Engineer: A tryptophan stands out on one helix of our target, a DUF3284 domain-containing protein from Atopostipes. The binder is a nanobody, numbered sequentially rather than by an antibody scheme.

The target sequence: MEVVKKLNVPINYLFDVFEQSIQSDILAQTGKKLTEDEFTNFEYVKEFSKNNKATIHIEKYVRGQVYAYSTHTDKNTISVKYEVRSVDEQTSELRYSENIVSNGYLQKINDAFVGFIWGLLKKKRFKEMLNQIEQEYTG

The starting nanobody: QVQLQESGGGLVQPGGSLRLSCAASGSISSILAVGWYRQPPGKQREWVATIFDDGDIPYADSVKGRFAISRDNAKNTVYLQMNDLKPEDTAVYYCNAITDDGESWGQGTQVTVSS

Structure prediction before any mutation:
Amino acid sequence: MEVVKKLNVPINYLFDVFEQSIQSDILAQTGKKLTEDEFTNFEYVKEFSKNNKATIHIEKYVRGQVYAYSTHTDKNTISVKYEVRSVDEQTSELRYSENIVSNGYLQKINDAFVGFIWGLLKKKRFKEMLNQIEQEYTG
Amino acid sequence: QVQLQESGGGLVQPGGSLRLSCAASGSISSILAVGWYRQPPGKQREWVATIFDDGDIPYADSVKGRFAISRDNAKNTVYLQMNDLKPEDTAVYYCNAITDDGESWGQGTQVTVSS
């Protein structure tokens, strides 16, 4: 899945959101408090719910450019990349890329057209999340 | 788990109308989309229309303007209104629900459009 979207927020605001989310998650899951320069190649276990765990590896974090990570479970591997550029002082362009190697959840959807509709649903959910981030920006 | 029950199929003349129903039960709060699919005789199953939980309703080009999907949340039922039916609309029609953790299919209902 790939989504390109222009957001009416400065690029540093996006990376402040990324940094805060990453740091909060690592602190909650491991008790460690990291700085941005420690993110790249950091790996930790995240518990999404009771009995639902994944290993997260931060592939690359460069403020103002890229945030990439992978999530590993016994059923799938999901690679995610955010590539961001500044359009102007108040506007950023975000490119979201996702690659999934899955043997569990996607195997329950056998029909090609149902899989296509599922993909449309994922795009809708992601765009709504970006809208919420943009709306929280208070300039 | 979601269970789906289709109804409303039958025999109809060209130009006629039918309304299909898809009643949902079980874990209905987990439904993210409900779609209609059809399998013509000797052909692969094909997509017809989908209603998403945000109310968006895409249609296949072959049915736009003739078919309309609607939802009754009080009855947990999705409808497919089929107007101006043609012989090529002859198929088994299935509903499908997409949830957080997979999909569920109904049993199918036969629609036959014949002179």

Analyst: Every structure and binding effect here comes from prediction, not measurement. Each round mutates the incumbent, the best binder so far. The starting design has no dependable docked position.

Engineer: Determine whether binding rises after aspartate 56 to asparagine, isoleucine 98 to valine and threonine 99 to valine.

Analyst: No, predicted binding falls. Removing a CDR2 charge and adjusting two CDR3 side chains leaves the nanobody still unsettled, so no contacts explain the drop. The starting design stays.

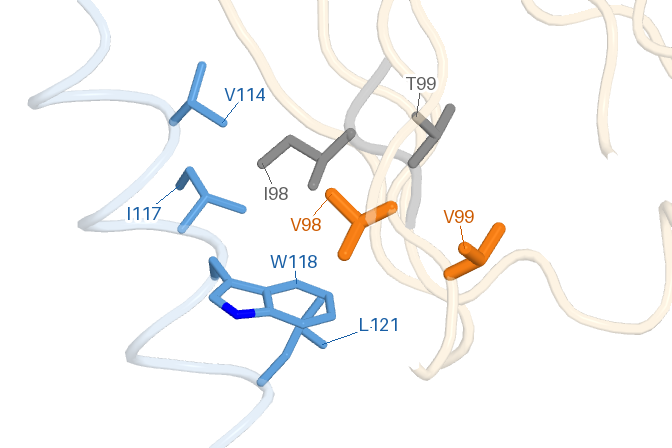
Isoleucine 98 to valine and threonine 99 to valine near Val114, Ile117, Trp118 and Leu121, with old side chains gray, new ones orange and target residues blue. Dashes in these pictures mark polar contacts in a single prediction; the discussion ignores those that don't recur across predictions.

Engineer: If the binder carried phenylalanine 52 to tyrosine, aspartate 53 to glutamate, threonine 99 to isoleucine and glycine 102 to serine, would it bind more strongly?

Analyst: No, it is predicted to weaken instead. The CDR2 changes are conservative and the CDR3 changes add bulk, but neither version docks convincingly, leaving the cause unclear.

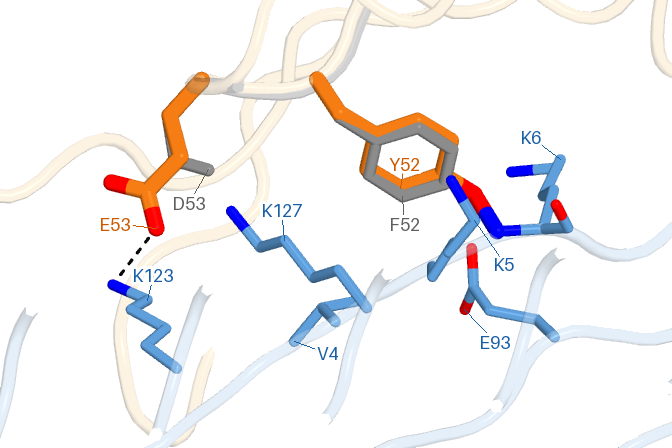
Phenylalanine 52 to tyrosine and aspartate 53 to glutamate near target Lys123 and Lys127, with the old binder laid onto the new pose.

Engineer: If we make aspartate 53 to tyrosine, asparagine 96 to methionine and aspartate 101 to tryptophan, do we lose affinity?

Analyst: No, we gain predicted affinity, and a credible pose appears. In CDR2, Tyr53 lies against the target's Leu121, Arg125 and Glu128, hydrogen-bonding to the last. In CDR3, Met96 meets target Val114, while Trp101 finds no lasting partner. Tyrosine plausibly suits this mixed surface, offering a ring for packing and a hydroxyl where aspartate might repel Glu128. All three mutations carry forward, sharing the credit.

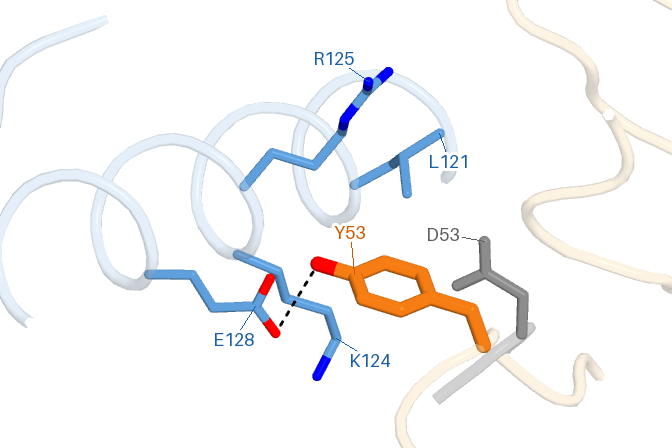
Aspartate 53 to tyrosine beside target Leu121, Lys124, Arg125 and Glu128.

Engineer: How does leucine 32 to valine, with aspartate 56 to lysine and threonine 99 to isoleucine, stack up against the incumbent?

Analyst: Far behind in predicted binding, with no reliable pose. The incumbent's Leu32, in CDR1, rests on target Leu121 and Arg125, and its Asp56 forms a salt bridge with Lys124. Valine has less reach, and lysine would probably repel Lys124. The binder's Thr99 only grazes target Trp118.

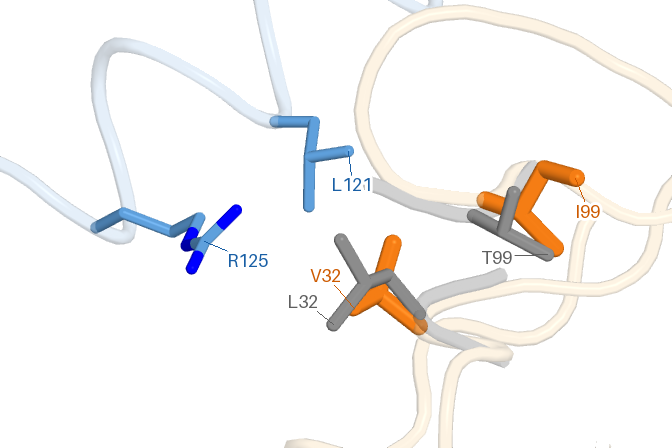
Leucine 32 to valine and threonine 99 to isoleucine near target Leu121 and Arg125, laid onto the earlier pose.

Engineer: Determine whether binding rises after leucine 32 to tyrosine, phenylalanine 52 to valine, tyrosine 53 to lysine and aspartate 100 to threonine.

Analyst: No, predicted binding falls steeply and the docking becomes uncertain. The incumbent's Phe52 covers target Ile117, Leu120, Leu121 and Lys124, a patch valine probably cannot span. The variant also gives up the Tyr53 ring and Asp100's salt bridge to target Arg125, so blame is hard to assign.

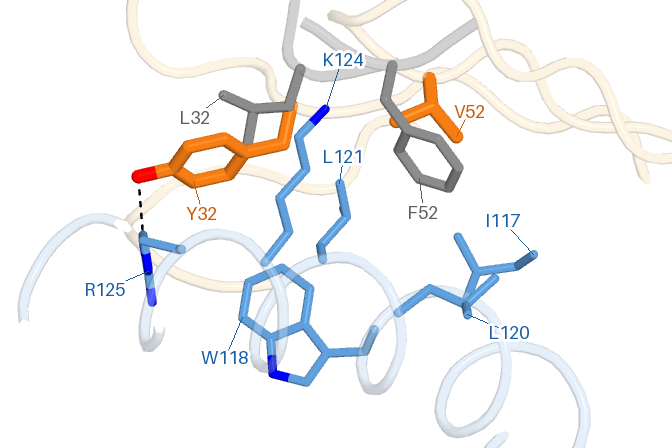
Phenylalanine 52 to valine and leucine 32 to tyrosine near target Ile117, Leu120, Leu121 and Arg125.

Engineer: With threonine 50 to tryptophan, aspartate 54 to asparagine and threonine 99 to lysine, would binding get stronger?

Analyst: No, it is expected to weaken greatly, leaving no clear pose. The binder's Thr50 sits against target Ile117, where tryptophan may not fit. Asparagine removes Asp54's salt bridge to target Lys124, though it would also ease repulsion from nearby Glu128.

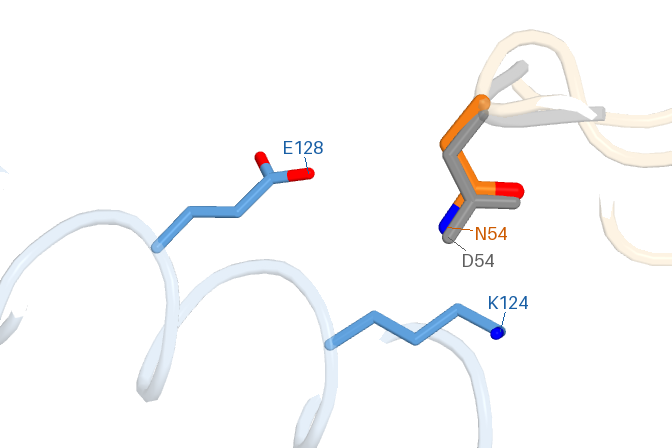
Aspartate 54 to asparagine near target Lys124 and Glu128, laid onto the earlier pose.

Engineer: If we make leucine 32 to serine, phenylalanine 52 to lysine and glycine 102 to leucine, do we lose affinity?

Analyst: Yes, predicted affinity falls sharply, and the pose is lost. The binder's Leu32 and Phe52 both cover target Leu121. Serine offers little surface, and lysine would bring positive charge onto a greasy patch beside target Lys124. Gly102, in the incumbent, only brushes target Trp118.

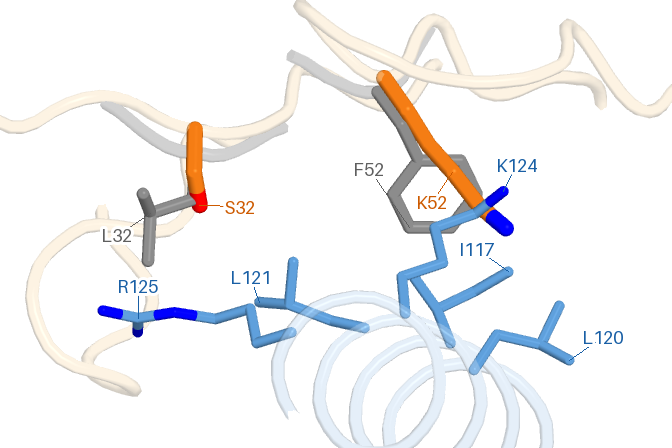
Phenylalanine 52 to lysine and leucine 32 to serine near target Leu120, Leu121 and Lys124, laid onto the earlier pose.

Engineer: How does tyrosine 53 to valine, with threonine 99 to aspartate and glycine 102 to phenylalanine, compare with the incumbent?

Analyst: Far behind in the prediction, and no longer securely docked. Valine cannot supply Tyr53's hydrogen bond to target Glu128 and has less surface for packing. That is a likely cost, though the new charge and bulk in CDR3, near target Trp118, could also hurt.

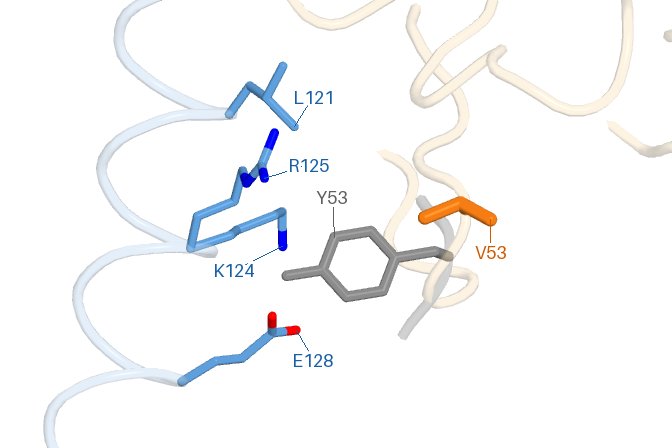
Tyrosine 53 to valine near target Leu121, Lys124, Arg125 and Glu128.

Engineer: Determine whether binding rises after threonine 50 to valine, phenylalanine 52 to lysine and glutamate 103 to arginine.

Analyst: No, computed binding drops a long way, without a trustworthy pose. Valine resembles Thr50 in shape, but lysine again displaces the Phe52 ring. Arginine also reverses the charge of Glu103, which leans on target Trp118 and hydrogen-bonds to it.

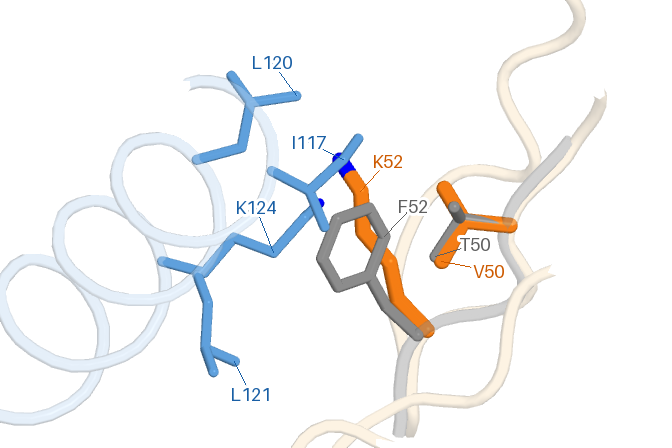
Phenylalanine 52 to lysine and threonine 50 to valine near target Ile117, Leu120 and Leu121, laid onto the earlier pose.

Engineer: If the binder carried leucine 32 to glutamine, alanine 33 to valine, threonine 50 to serine and proline 58 to isoleucine, would it bind more strongly?

Analyst: Yes, predicted binding strengthens. Gln32 keeps leucine's contact with target Leu121 and hydrogen-bonds to Arg125. Val33 reaches Leu121, where alanine has no steady contact. Ser50 eases off target Ile117, and Ile58 lightly touches Ile117 and Leu120. Elsewhere, Ile98 gains Ile117 as Phe52 leaves it, Tyr53 adds target Lys124, and Asp100 loses its salt bridge. Fuller coverage of Leu121 may explain the gain. All four mutations are kept.

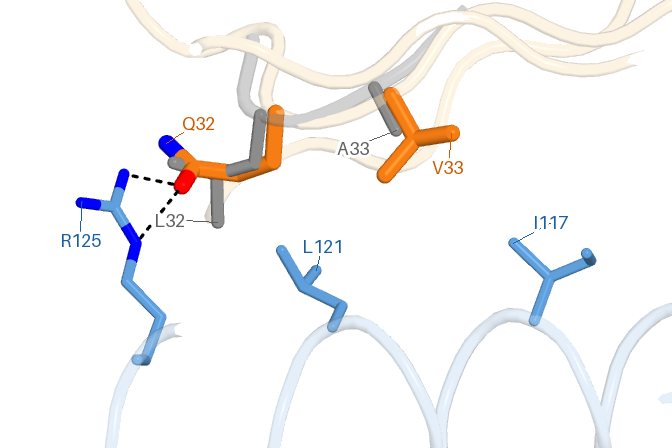
Leucine 32 to glutamine and alanine 33 to valine beside target Ile117, Leu121 and Arg125.

Engineer: If we make methionine 96 to asparagine, tryptophan 101 to leucine and glycine 102 to glutamate, do we lose affinity?

Analyst: No, modelled affinity improves. Unlike the idle tryptophan, Leu101 nestles against target Phe48, Ala54 and Thr73, with a backbone hydrogen bond to Asn76. Glu102 forms a salt bridge with target Lys75. Asn96 hardly reaches target Val114, but Ile98 picks it up, while Glu103 leaves both Val114 and Trp118. CDR3 seems to gain a second foothold on the target's strands and loops. This becomes the incumbent.

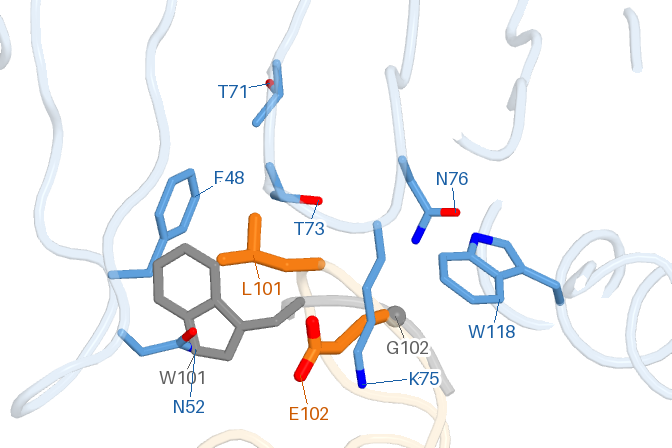
Tryptophan 101 to leucine and glycine 102 to glutamate near target Phe48, Thr73, Lys75 and Asn76, with the old binder laid onto the new pose.

Engineer: How does glutamine 32 to leucine, with tyrosine 53 to aspartate, leucine 101 to tyrosine and glutamate 103 to threonine, stack up?

Analyst: Far behind on predicted binding, with no convincing pose. The side chains that hydrogen-bond to target Arg125 and Glu128 are gone, and Asp53 may repel the latter. Tyrosine could be too large for Leu101's niche, and threonine shortens a side chain resting on target Ile109.

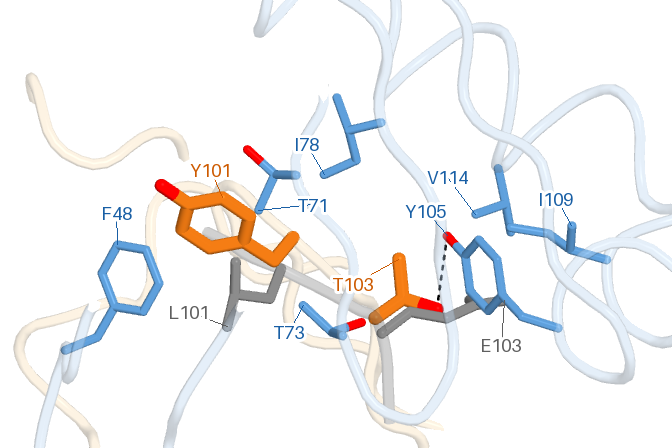
Leucine 101 to tyrosine and glutamate 103 to threonine near target Phe48, Thr73 and Ile109.

Engineer: Determine whether binding rises after valine 34 to threonine, aspartate 54 to glutamate and glutamate 103 to aspartate.

Analyst: Yes, predicted binding rises, and all three stay. Position 34 has no steady contact either way. Glu54 preserves the salt bridge to target Lys124 and remains close to the like-charged Glu128. Position 103 shifts from target Ile109 to Val114. These modest differences don't really explain the gain.

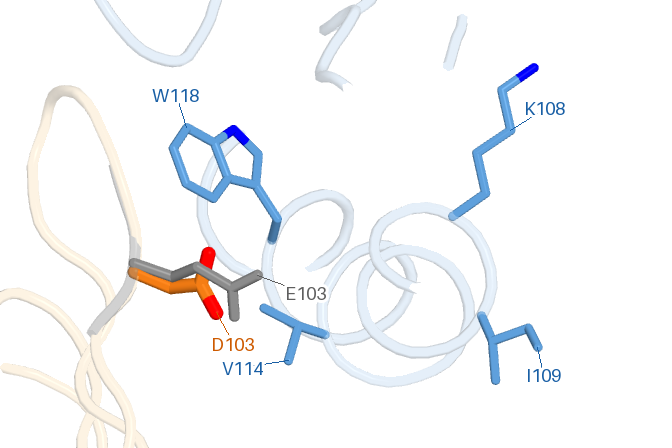
Glutamate 103 to aspartate near target Lys108, Ile109, Val114 and Trp118.

Engineer: With glutamine 32 to alanine, valine 33 to threonine and phenylalanine 52 to isoleucine, would binding get stronger?

Analyst: No, it is predicted to be much weaker, and the docking is doubtful. All three incumbent residues touch target Leu121. Alanine loses reach and the hydrogen bond to Arg125, threonine puts a hydroxyl by target Ile117, and isoleucine lacks the flat ring. Hydrophobic character alone may be insufficient at position 52.

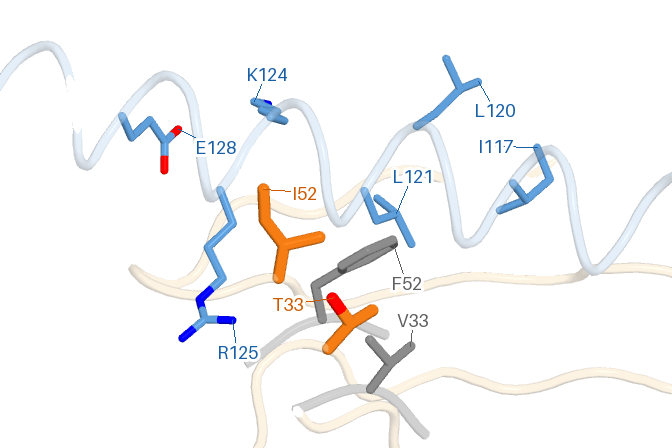
Phenylalanine 52 to isoleucine and valine 33 to threonine near target Ile117, Leu120, Leu121 and Lys124.

Engineer: If we make serine 27 to alanine, glutamine 32 to tyrosine and threonine 99 to serine, do we lose affinity?

Analyst: Yes, predicted affinity falls heavily, although the binder stays docked. Tyr32 lies against target Leu121 and Arg125 but lacks glutamine's hydrogen bond. Position 27 still skims target Ser49 and Lys50, and position 99 still skims Trp118. The missing bond may contribute, but hardly explains so large a drop.

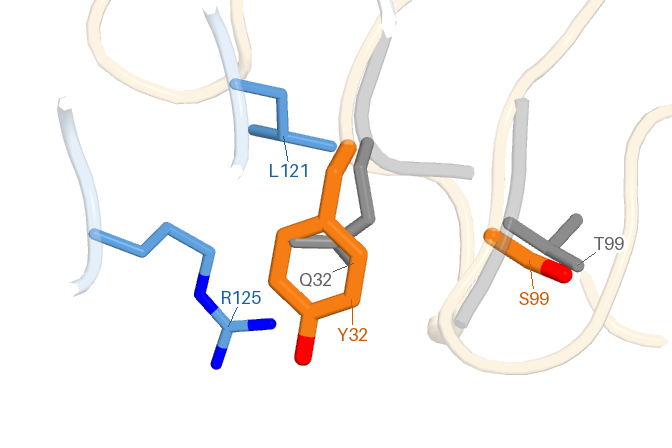
Glutamine 32 to tyrosine and threonine 99 to serine near target Leu121 and Arg125.

Engineer: How does serine 50 to arginine, with phenylalanine 52 to threonine and leucine 101 to arginine, fare against the incumbent?

Analyst: Far behind, by prediction, with no settled pose. Long, charged arginines would face target Ile117 and the niche by Phe48, probably poor homes for them. Threonine also removes the ring covering target Leu120 and Leu121.

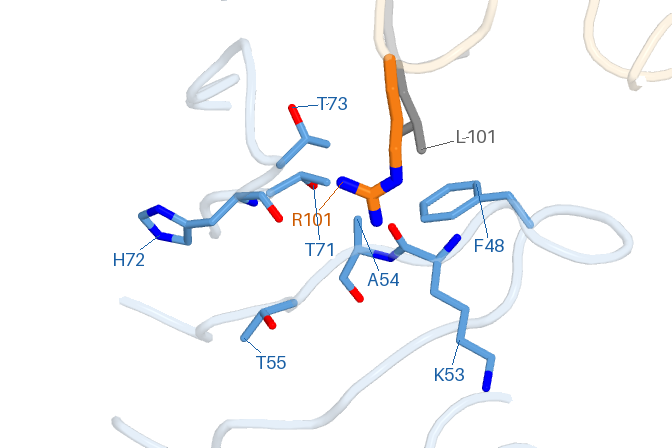
Leucine 101 to arginine near target Phe48, Ala54 and Thr73, laid onto the earlier pose.

Engineer: Determine whether binding rises after serine 29 to aspartate, asparagine 96 to lysine and glutamate 102 to aspartate.

Analyst: No, predicted binding falls markedly and the pose becomes unreliable. Aspartate keeps Glu102's charge but may not reach target Lys75, and Lys96 would put a charge near hydrophobic Val114. The incumbent's Ser29 has no steady partner.

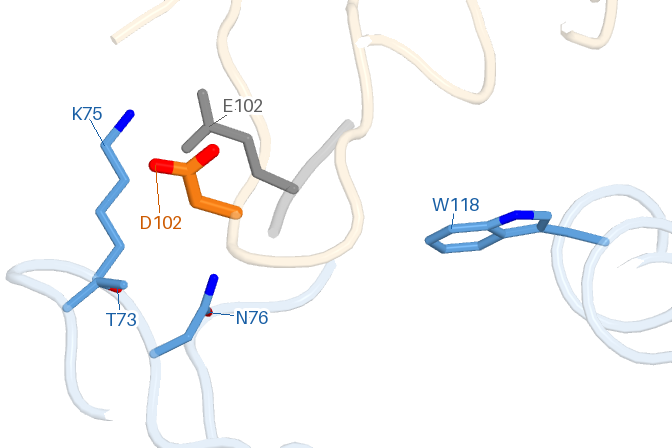
Glutamate 102 to aspartate near target Thr73, Lys75, Asn76 and Trp118.

Engineer: Which design is best overall?

Analyst: The one from round 13, which also builds on rounds 3, 10 and 11. Its predicted binding is far better than the starting design's, with moderate confidence in the interface.

Its sequence: QVQLQESGGGLVQPGGSLRLSCAASGSISSIQVTGWYRQPPGKQREWVASIFYEGDIIYADSVKGRFAISRDNAKNTVYLQMNDLKPEDTAVYYCNAITDLEDSWGQGTQVTVSS

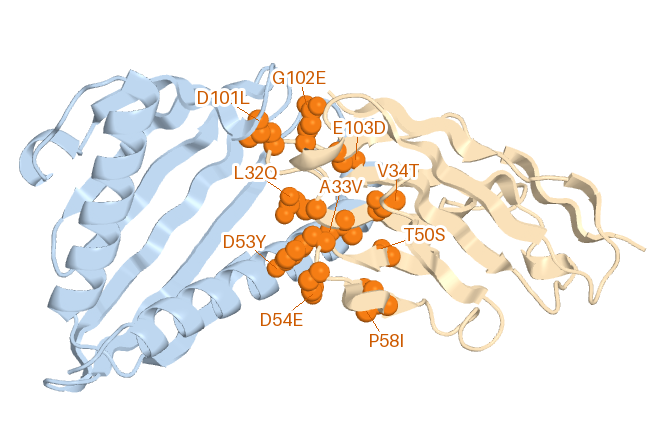
The whole final complex, target pale blue and binder pale orange, with side chains that differ from the start as orange spheres.

Engineer: What does this target want from a binder?

Analyst: The predictions favor hydrophobic cover along its helical face. The binder's Phe52 and Val33 cover Leu121, Ile98 meets Val114, Ile117 and Trp118, and framework Tyr37, Trp47 and Trp105 cover Phe113, Val114 and Ile117 between them.

At the charged edge, they favor residues that both pack and hydrogen-bond: Gln32 for target Arg125 and Tyr53 for Glu128. Acids at binder positions 54 and 56 pair with Lys124. In CDR3, leucine at 101 suits the niche by target Phe48, and glutamate at 102 reaches Lys75.

Since mutations always come in groups, individual roles remain inferences. Still, the predictions argue against losing the rings at 52 and 53, putting bulky residues at 50, or placing positive charge against the hydrophobic patch or Lys124.